# A nanobody against a Ligilactobacillus salivarius DUF2922 protein

The binder covers a largely hydrophobic surface of the DUF2922 domain-containing protein from Ligilactobacillus salivarius, formed by a helix, neighbouring strands and adjoining loops.

Target sequence: MADKKITKVAVLTFKSDISKNGKATVRIPDVRDNLQAQEVKEVMSEIVAKNFFGGNIEPTGLVGAKVVQTDTQVLEITAE

Starting nanobody sequence: EVQLVESGGGLVQAGGSLRLSCVASGIIDSLGSMAWYRQPPGNERDWVATIILGGTLYADSVKGRFTVSRDNAKNTLYLQMNSLEPEDTATYYCWDFKRRIWGQGTLVTVSS

Predicted complex (target, then binder):
Amino acid sequence: MADKKITKVAVLTFKSDISKNGKATVRIPDVRDNLQAQEVKEVMSEIVAKNFFGGNIEPTGLVGAKVVQTDTQVLEITAE
Amino acid sequence: EVQLVESGGGLVQAGGSLRLSCVASGIIDSLGSMAWYRQPPGNERDWVATIILGGTLYADSVKGRFTVSRDNAKNTLYLQMNSLEPEDTATYYCWDFKRRIWGQGTLVTVSS
Repeated sequence: MADKKITKVAVLTFKSDISKNGKATVRIPDVRDNLQAQEVKEVMSEIVAKNFFGGNIEPTGLVGAKVVQTDTQVLEITAE
Repeated sequence: EVQLVESGGGLVQAGGSLRLSCVASGIIDSLGSMAWYRQPPGNERDWVATIILGGTLYADSVKGRFTVSRDNAKNTLYLQMNSLEPEDTATYYCWDFKRRIWGQGTLVTVSS
């Protein structure tokens, strides 16, 4: 029986004047379970206020956020 | 009121390791996202690494050498620094996103 692996990535999208499409995305791997929208919004607001990533993104506002969960189950194919 | 206290800095030879701690004290209902920054002598404070929403992010200059982690039971944020280089010399600060406060800093000096 194969082990089951669950991974979660938060995908945060910001407005960014230096991006060609006006948006920039930050991906955060291995985020915890049960993220609440307000908690995510508060973090995104601080990222904008503190310009965490410097000149690479230069976020000017919030667009949205999502959490991508990947469930991987490896099936063992018995070979004799 | 919540306070952040960094510790674990010191003098270390290039190639060495240090583990920094940031203890949050006071009335704490929960720890949220927190970050490490560093300020090299005579320079501005630069972002190093963040625990954010339970995940982690690193500045390119420290990826693979530094690891941020947290012990929620002890209200402590850690920064494990390996393969230290003289360019890592700085005062290291922790930052609490929710409370918008800095610690007092702990000095790391990496000699050749």

All structures here are computed, and each outcome is a calculated assessment of the interface rather than a measurement. Numbering runs sequentially along each chain, not by an antibody scheme. Residues belong to the binder unless marked as the target's.

## CDR2 and residues around it

Q: At the start, L31 has no steady contact and R100 forms a salt bridge with target E46. L53 lies against target V31, L35, E39, V40 and V43, with a backbone hydrogen bond to target R32. What does L31→N/L53→F/R100→D do?

A: The design ranks higher and becomes the running best. F53 keeps the backbone bond and trades target E39 for target L12 and I28, D100 meets target K50, and N31 stays free. Elsewhere, Y37 hydrogen-bonds to the backbone of target F52, F97 gains target V43 and a backbone bond to target K50, and I52 loses target I47. The ring may fill the hydrophobic pocket more fully, though no substitution is isolated.

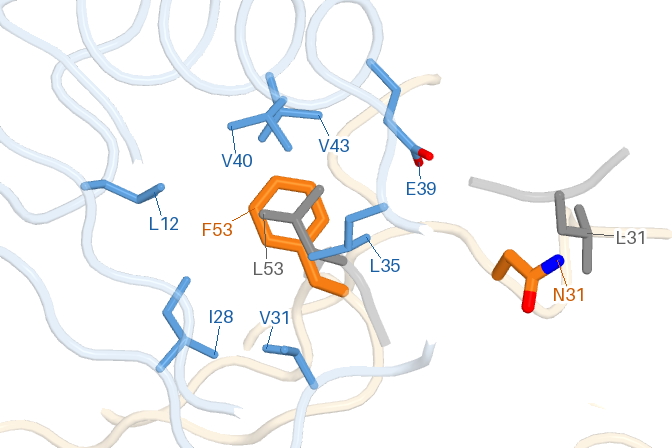
L53→F/L31→N with target L12, I28, V31, L35, V40 and V43; old side chains are gray, new ones orange and target residues blue. Only one of the repeated predictions is pictured each time, with dashes for its possible hydrogen bonds; only those that persist from model to model count as bonds in the text.

Q: F53 now sits in that pocket, while G55 grazes target I28 through V31. How does F53→I/G55→N fare?

A: It ranks far lower, with no reliably predicted binding arrangement. Losing the ring, losing glycine's flexibility, or both could be responsible.

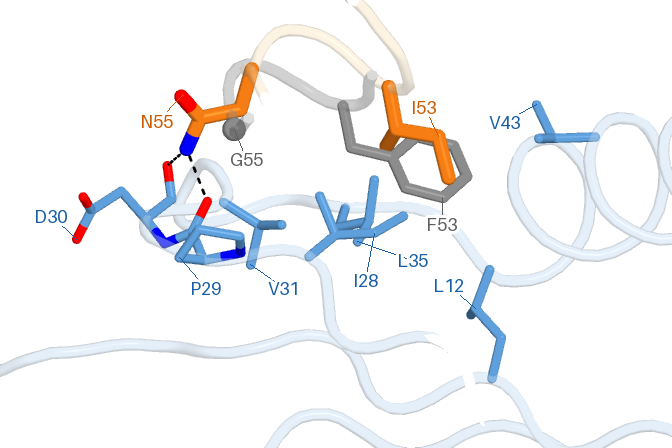
F53→I/G55→N with target L12, I28, P29, D30 and V31.

Q: L57 touches target V26, I28 and F53, and W95 touches target K50 and F52. What happens when they change along with the pocket residue, in F53→N/L57→F/W95→K?

A: The predicted effect is strongly negative, and the binder's placement is uncertain. Polar asparagine probably suits the oily pocket poorly, but the other substitutions may contribute.

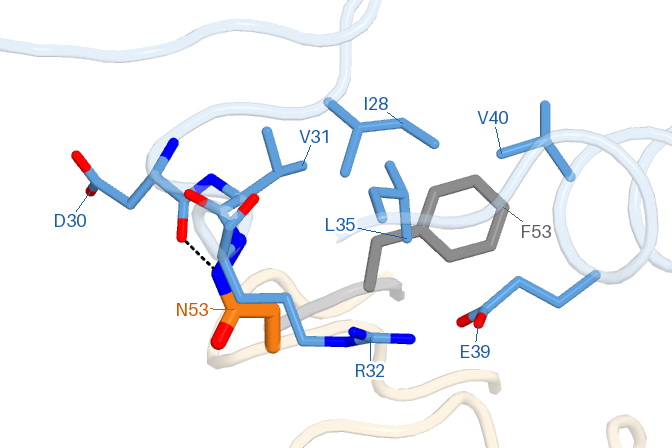
F53→N with target I28, V31, R32, L35 and V40.

Q: Over in CDR3, R99 makes no lasting contact with the target. What follows from R99→N?

A: The ranking is essentially unchanged, so R99 stays. N99 also finds no partner, which probably explains the indifference.

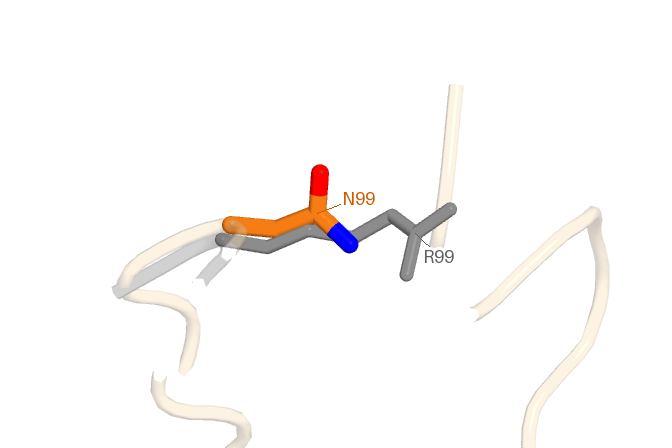
R99→N, with no target residue near enough to draw.

Q: G55 only brushes target I28 through V31. What does G55→N do alone?

A: This design is far inferior by the score. N55 rests on target P29 and D30 and hydrogen-bonds to the proline's backbone, but the bonds from Y37 to target F52 and from F97 to target K50 disappear. A side chain here may shift the binder, gaining local contacts at the expense of distant ones.

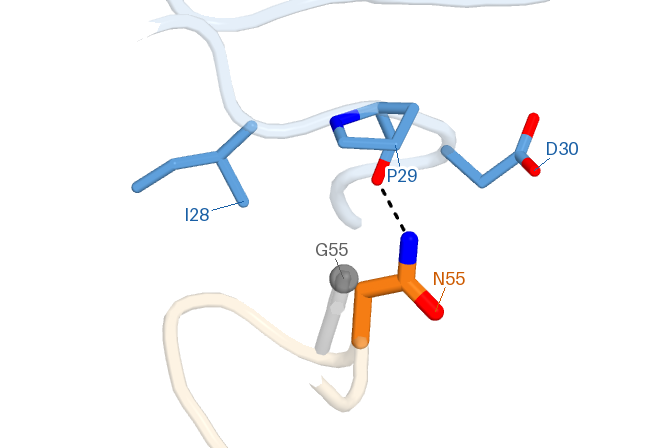
G55→N with target I28, P29 and D30.

## Along the target's helix and strand

Q: In CDR3, F97 contacts target V43, E46 and F52, and its backbone bonds to target K50. How does F97→Y compare?

A: It ranks about level and is not adopted. Y97 keeps those contacts, although T50 loses its contact with target F52. The added hydroxyl appears to offer little.

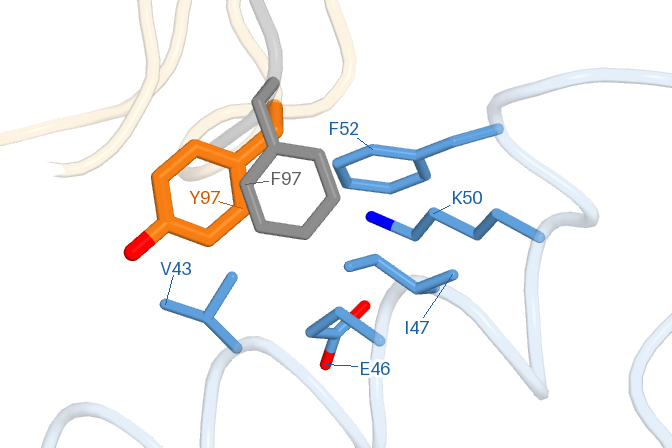
F97→Y with target V43, E46, K50 and F52.

Q: In CDR2, I52 presses against target I28 and V43, while G54 skims target D30 and V31. What comes of I52→R/G54→A?

A: The design ranks much lower and yields no dependable model of the complex. A long, charged side chain among hydrophobic residues is a plausible cause, though the alanine may also strain the loop.

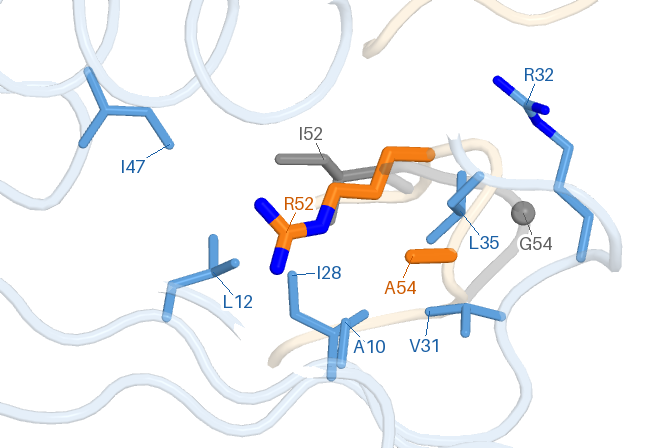
I52→R/G54→A laid onto the earlier design's pose, with target L12, I28, V31, L35 and I47.

Q: G55 lies lightly against target I28 through V31. What is the effect of G55→Y?

A: The predicted effect is strongly negative, and the binder cannot be placed with confidence. Together with the asparagine result, this suggests that the turn needs glycine's small size or backbone freedom.

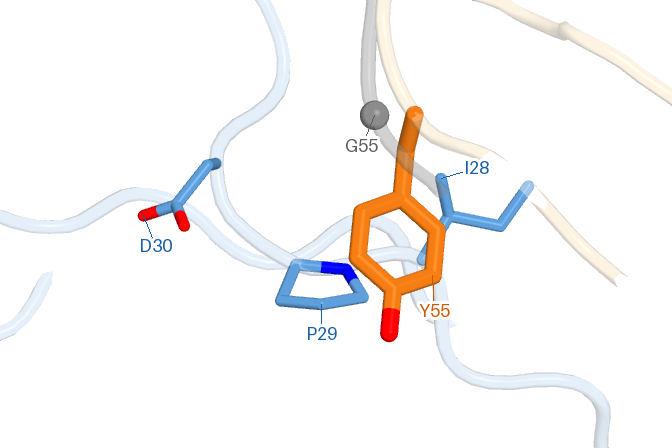
G55→Y with target I28, P29 and D30.

Q: The ring of F97 meets target V43, E46 and F52. Where does F97→L rank?

A: It roughly ties with the running best, which keeps F97. L97 touches target E46, K50 and F52 and retains the backbone bond, so an aromatic ring seems dispensable here.

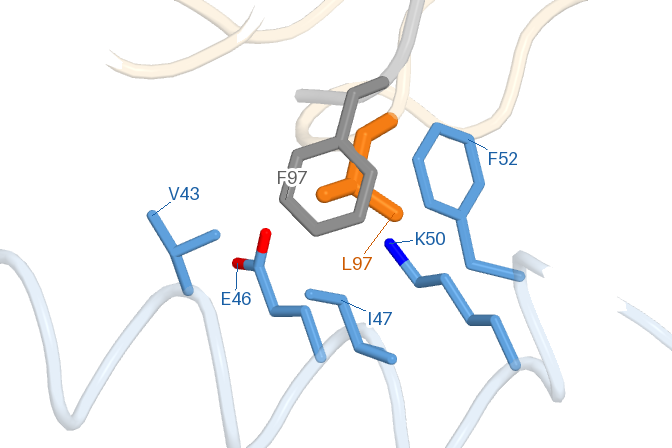
F97→L with target V43, E46, K50 and F52.

Q: F53 fills the pocket, F97 lies against the helix and target F52, and D100 touches target K50. What does F53→L/F97→Y/D100→K do?

A: The design ranks lower. K100 forms a salt bridge with target E46, but L53 misses target L12 and I28, and Y97 keeps only target F52, which T50 and W95 both lose. Since tyrosine alone is neutral, the smaller pocket residue or the charge reversal is the likelier cause.

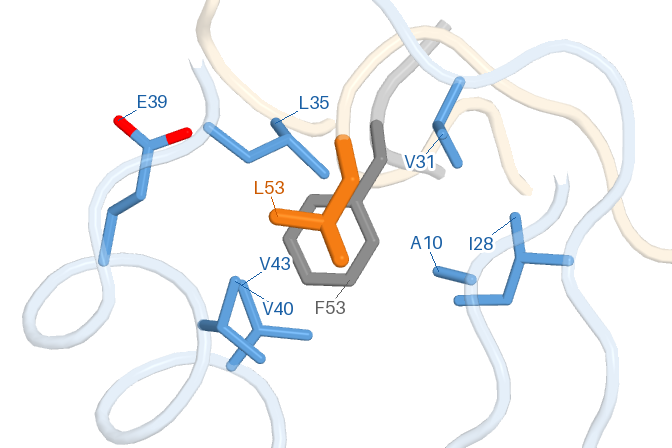
F53→L with target I28, V31, L35, V40 and V43.

Q: D29 in CDR1 has no steady partner, and F97 contacts target V43, E46, K50 and F52. How does D29→S/F97→D fare?

A: It is superior by the score, and both substitutions carry forward. D97 keeps the backbone bond and target F52 while adding a salt bridge to target K50. S29 stays free, and T50 loses target F52. The bridge plausibly outweighs the nearby like charge of target E46, though this design alone cannot separate the substitutions.

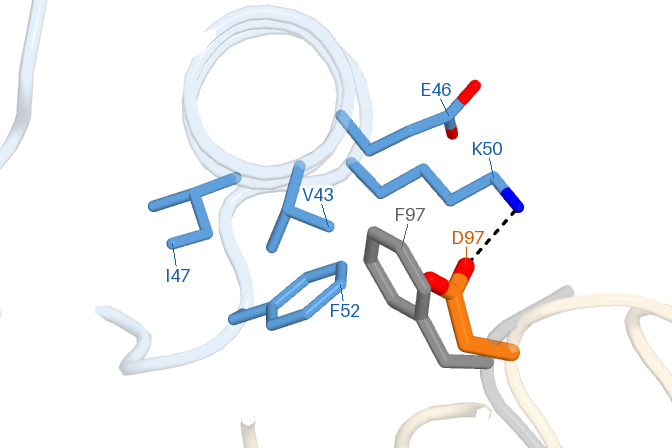
F97→D with target V43, E46, K50 and F52.

## Across the three CDR loops

Q: G54 grazes target D30, L57 covers target V26, I28 and F53, and D97 engages target K50 and F52. What follows from G54→Q/L57→P/D97→G?

A: The design ranks far lower. Q54 reaches target R32 and T56 gains a backbone bond to target P29, but P57 retains only target I28, G97 keeps only its backbone bond, and binder F53 loses target L12. The lost salt bridge and thinner hydrophobic packing may both matter.

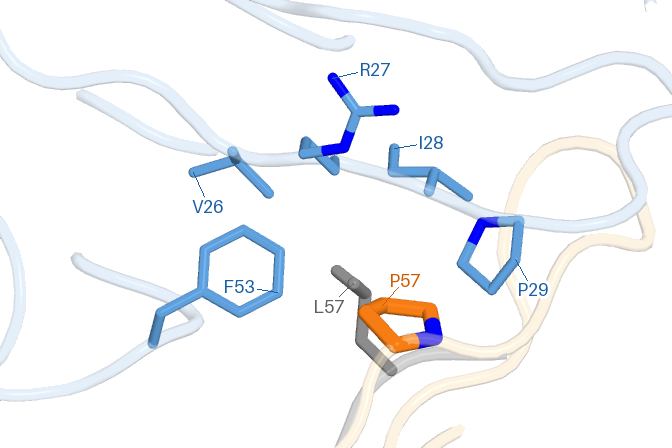
L57→P with target V26, I28, P29 and F53.

Q: G32 in CDR1 has no persistent target contact. What does G32→S do?

A: The predicted effect is positive, making this the running best. S32 has no steady partner either, so the contacts do not explain the gain.

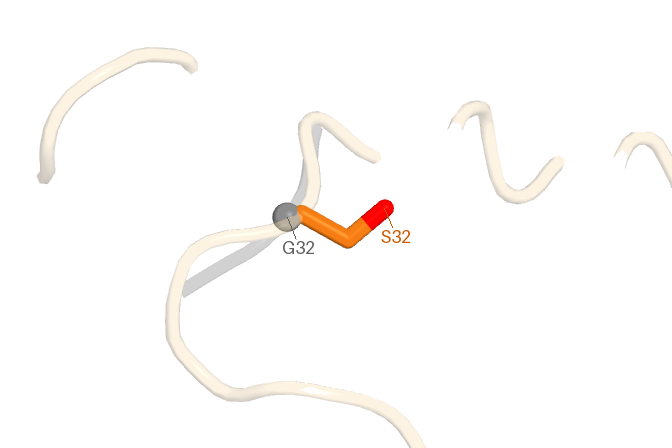
G32→S, with no target residue near enough to draw.

Q: I52 sits against target I28 and V43, and D100 now only brushes target K50. How does I52→Y/D100→E compare?

A: By the score it is far inferior, with no trustworthy placement on the target. Tyrosine may be too bulky for this space, as arginine may be, but neither is tested alone.

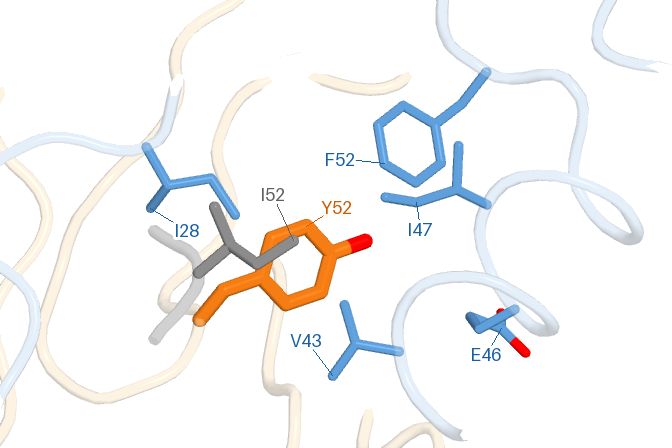
I52→Y with target I28, V43, E46, I47 and F52.

Q: Binder F53 occupies the pocket, G54 skims target D30, and L57 contacts target V26, I28 and F53. What comes of F53→V/G54→A/L57→I?

A: It ranks much lower, and the modelled complex is unreliable. Valine may underfill the pocket, while the other substitutions could distort CDR2. Hydrophobic character alone seems insufficient.

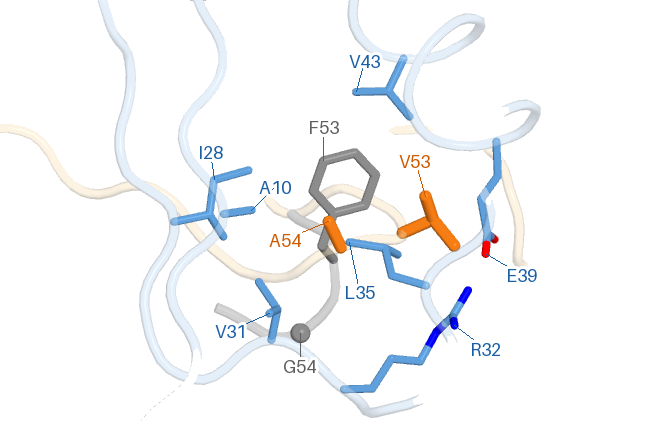
F53→V/G54→A with target I28, V31, R32, L35 and V43.

Q: D97 forms a salt bridge with target K50, touches target F52 and lies near target E46. What is the effect of D97→L?

A: The predicted effect is strongly negative, so D97 stays. L97 contacts target E46, K50 and F52 and keeps the backbone bond. A35 and T50 also gain target F52, and the K98 backbone bonds to target K50. These additions apparently cannot replace the salt bridge, which supports crediting aspartate for the earlier gain.

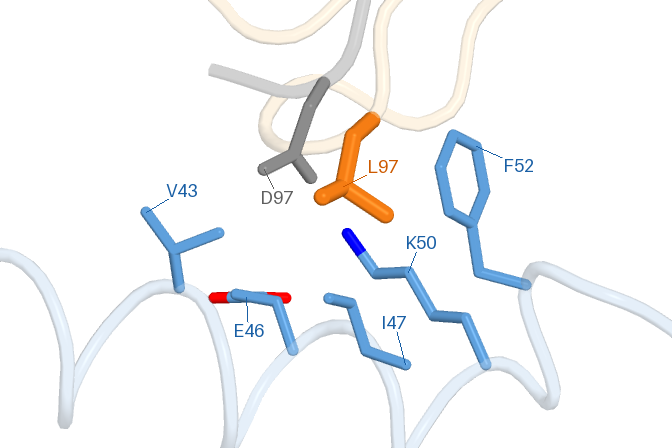
D97→L with target V43, E46, K50 and F52.

## The whole interface

The overall best design carries D29→S/L31→N/G32→S/L53→F/F97→D/R100→D. It ranks far higher than the start, and its interface is confidently predicted.

Final sequence: EVQLVESGGGLVQAGGSLRLSCVASGIISSNSSMAWYRQPPGNERDWVATIIFGGTLYADSVKGRFTVSRDNAKNTLYLQMNSLEPEDTATYYCWDDKRDIWGQGTLVTVSS

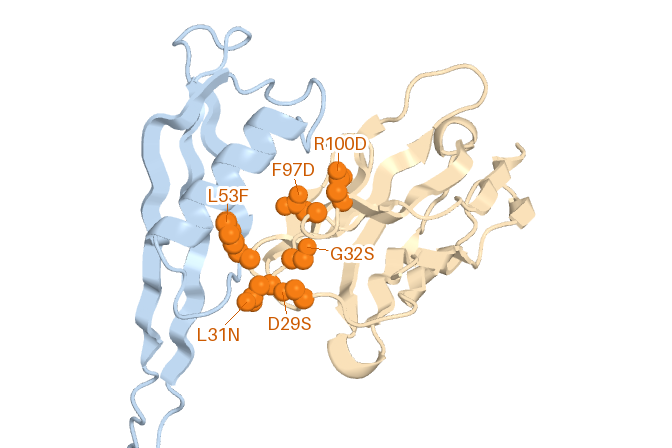
The final complex, with the target pale blue, the binder pale orange and side chains that differ from the start as orange spheres.

The predictions favor a closely fitted hydrophobic CDR2: phenylalanine at 53 in the pocket lined by target L12, I28, V31, L35, V40 and V43, supported by aliphatic I52 and L57. In CDR3 they favor aspartate at 97, paired with target K50, over a hydrophobic residue. Aromatic Y37, W47 and W95 engage the loop bearing target F52 and F53, though none is varied alone. Serine is preferred to glycine at 32, for unclear reasons.

The predictions argue against replacing G55. With less certainty, because the substitutions come in combinations, they also disfavor smaller or polar residues at 53, bulky or charged ones at 52, and side chains at 54.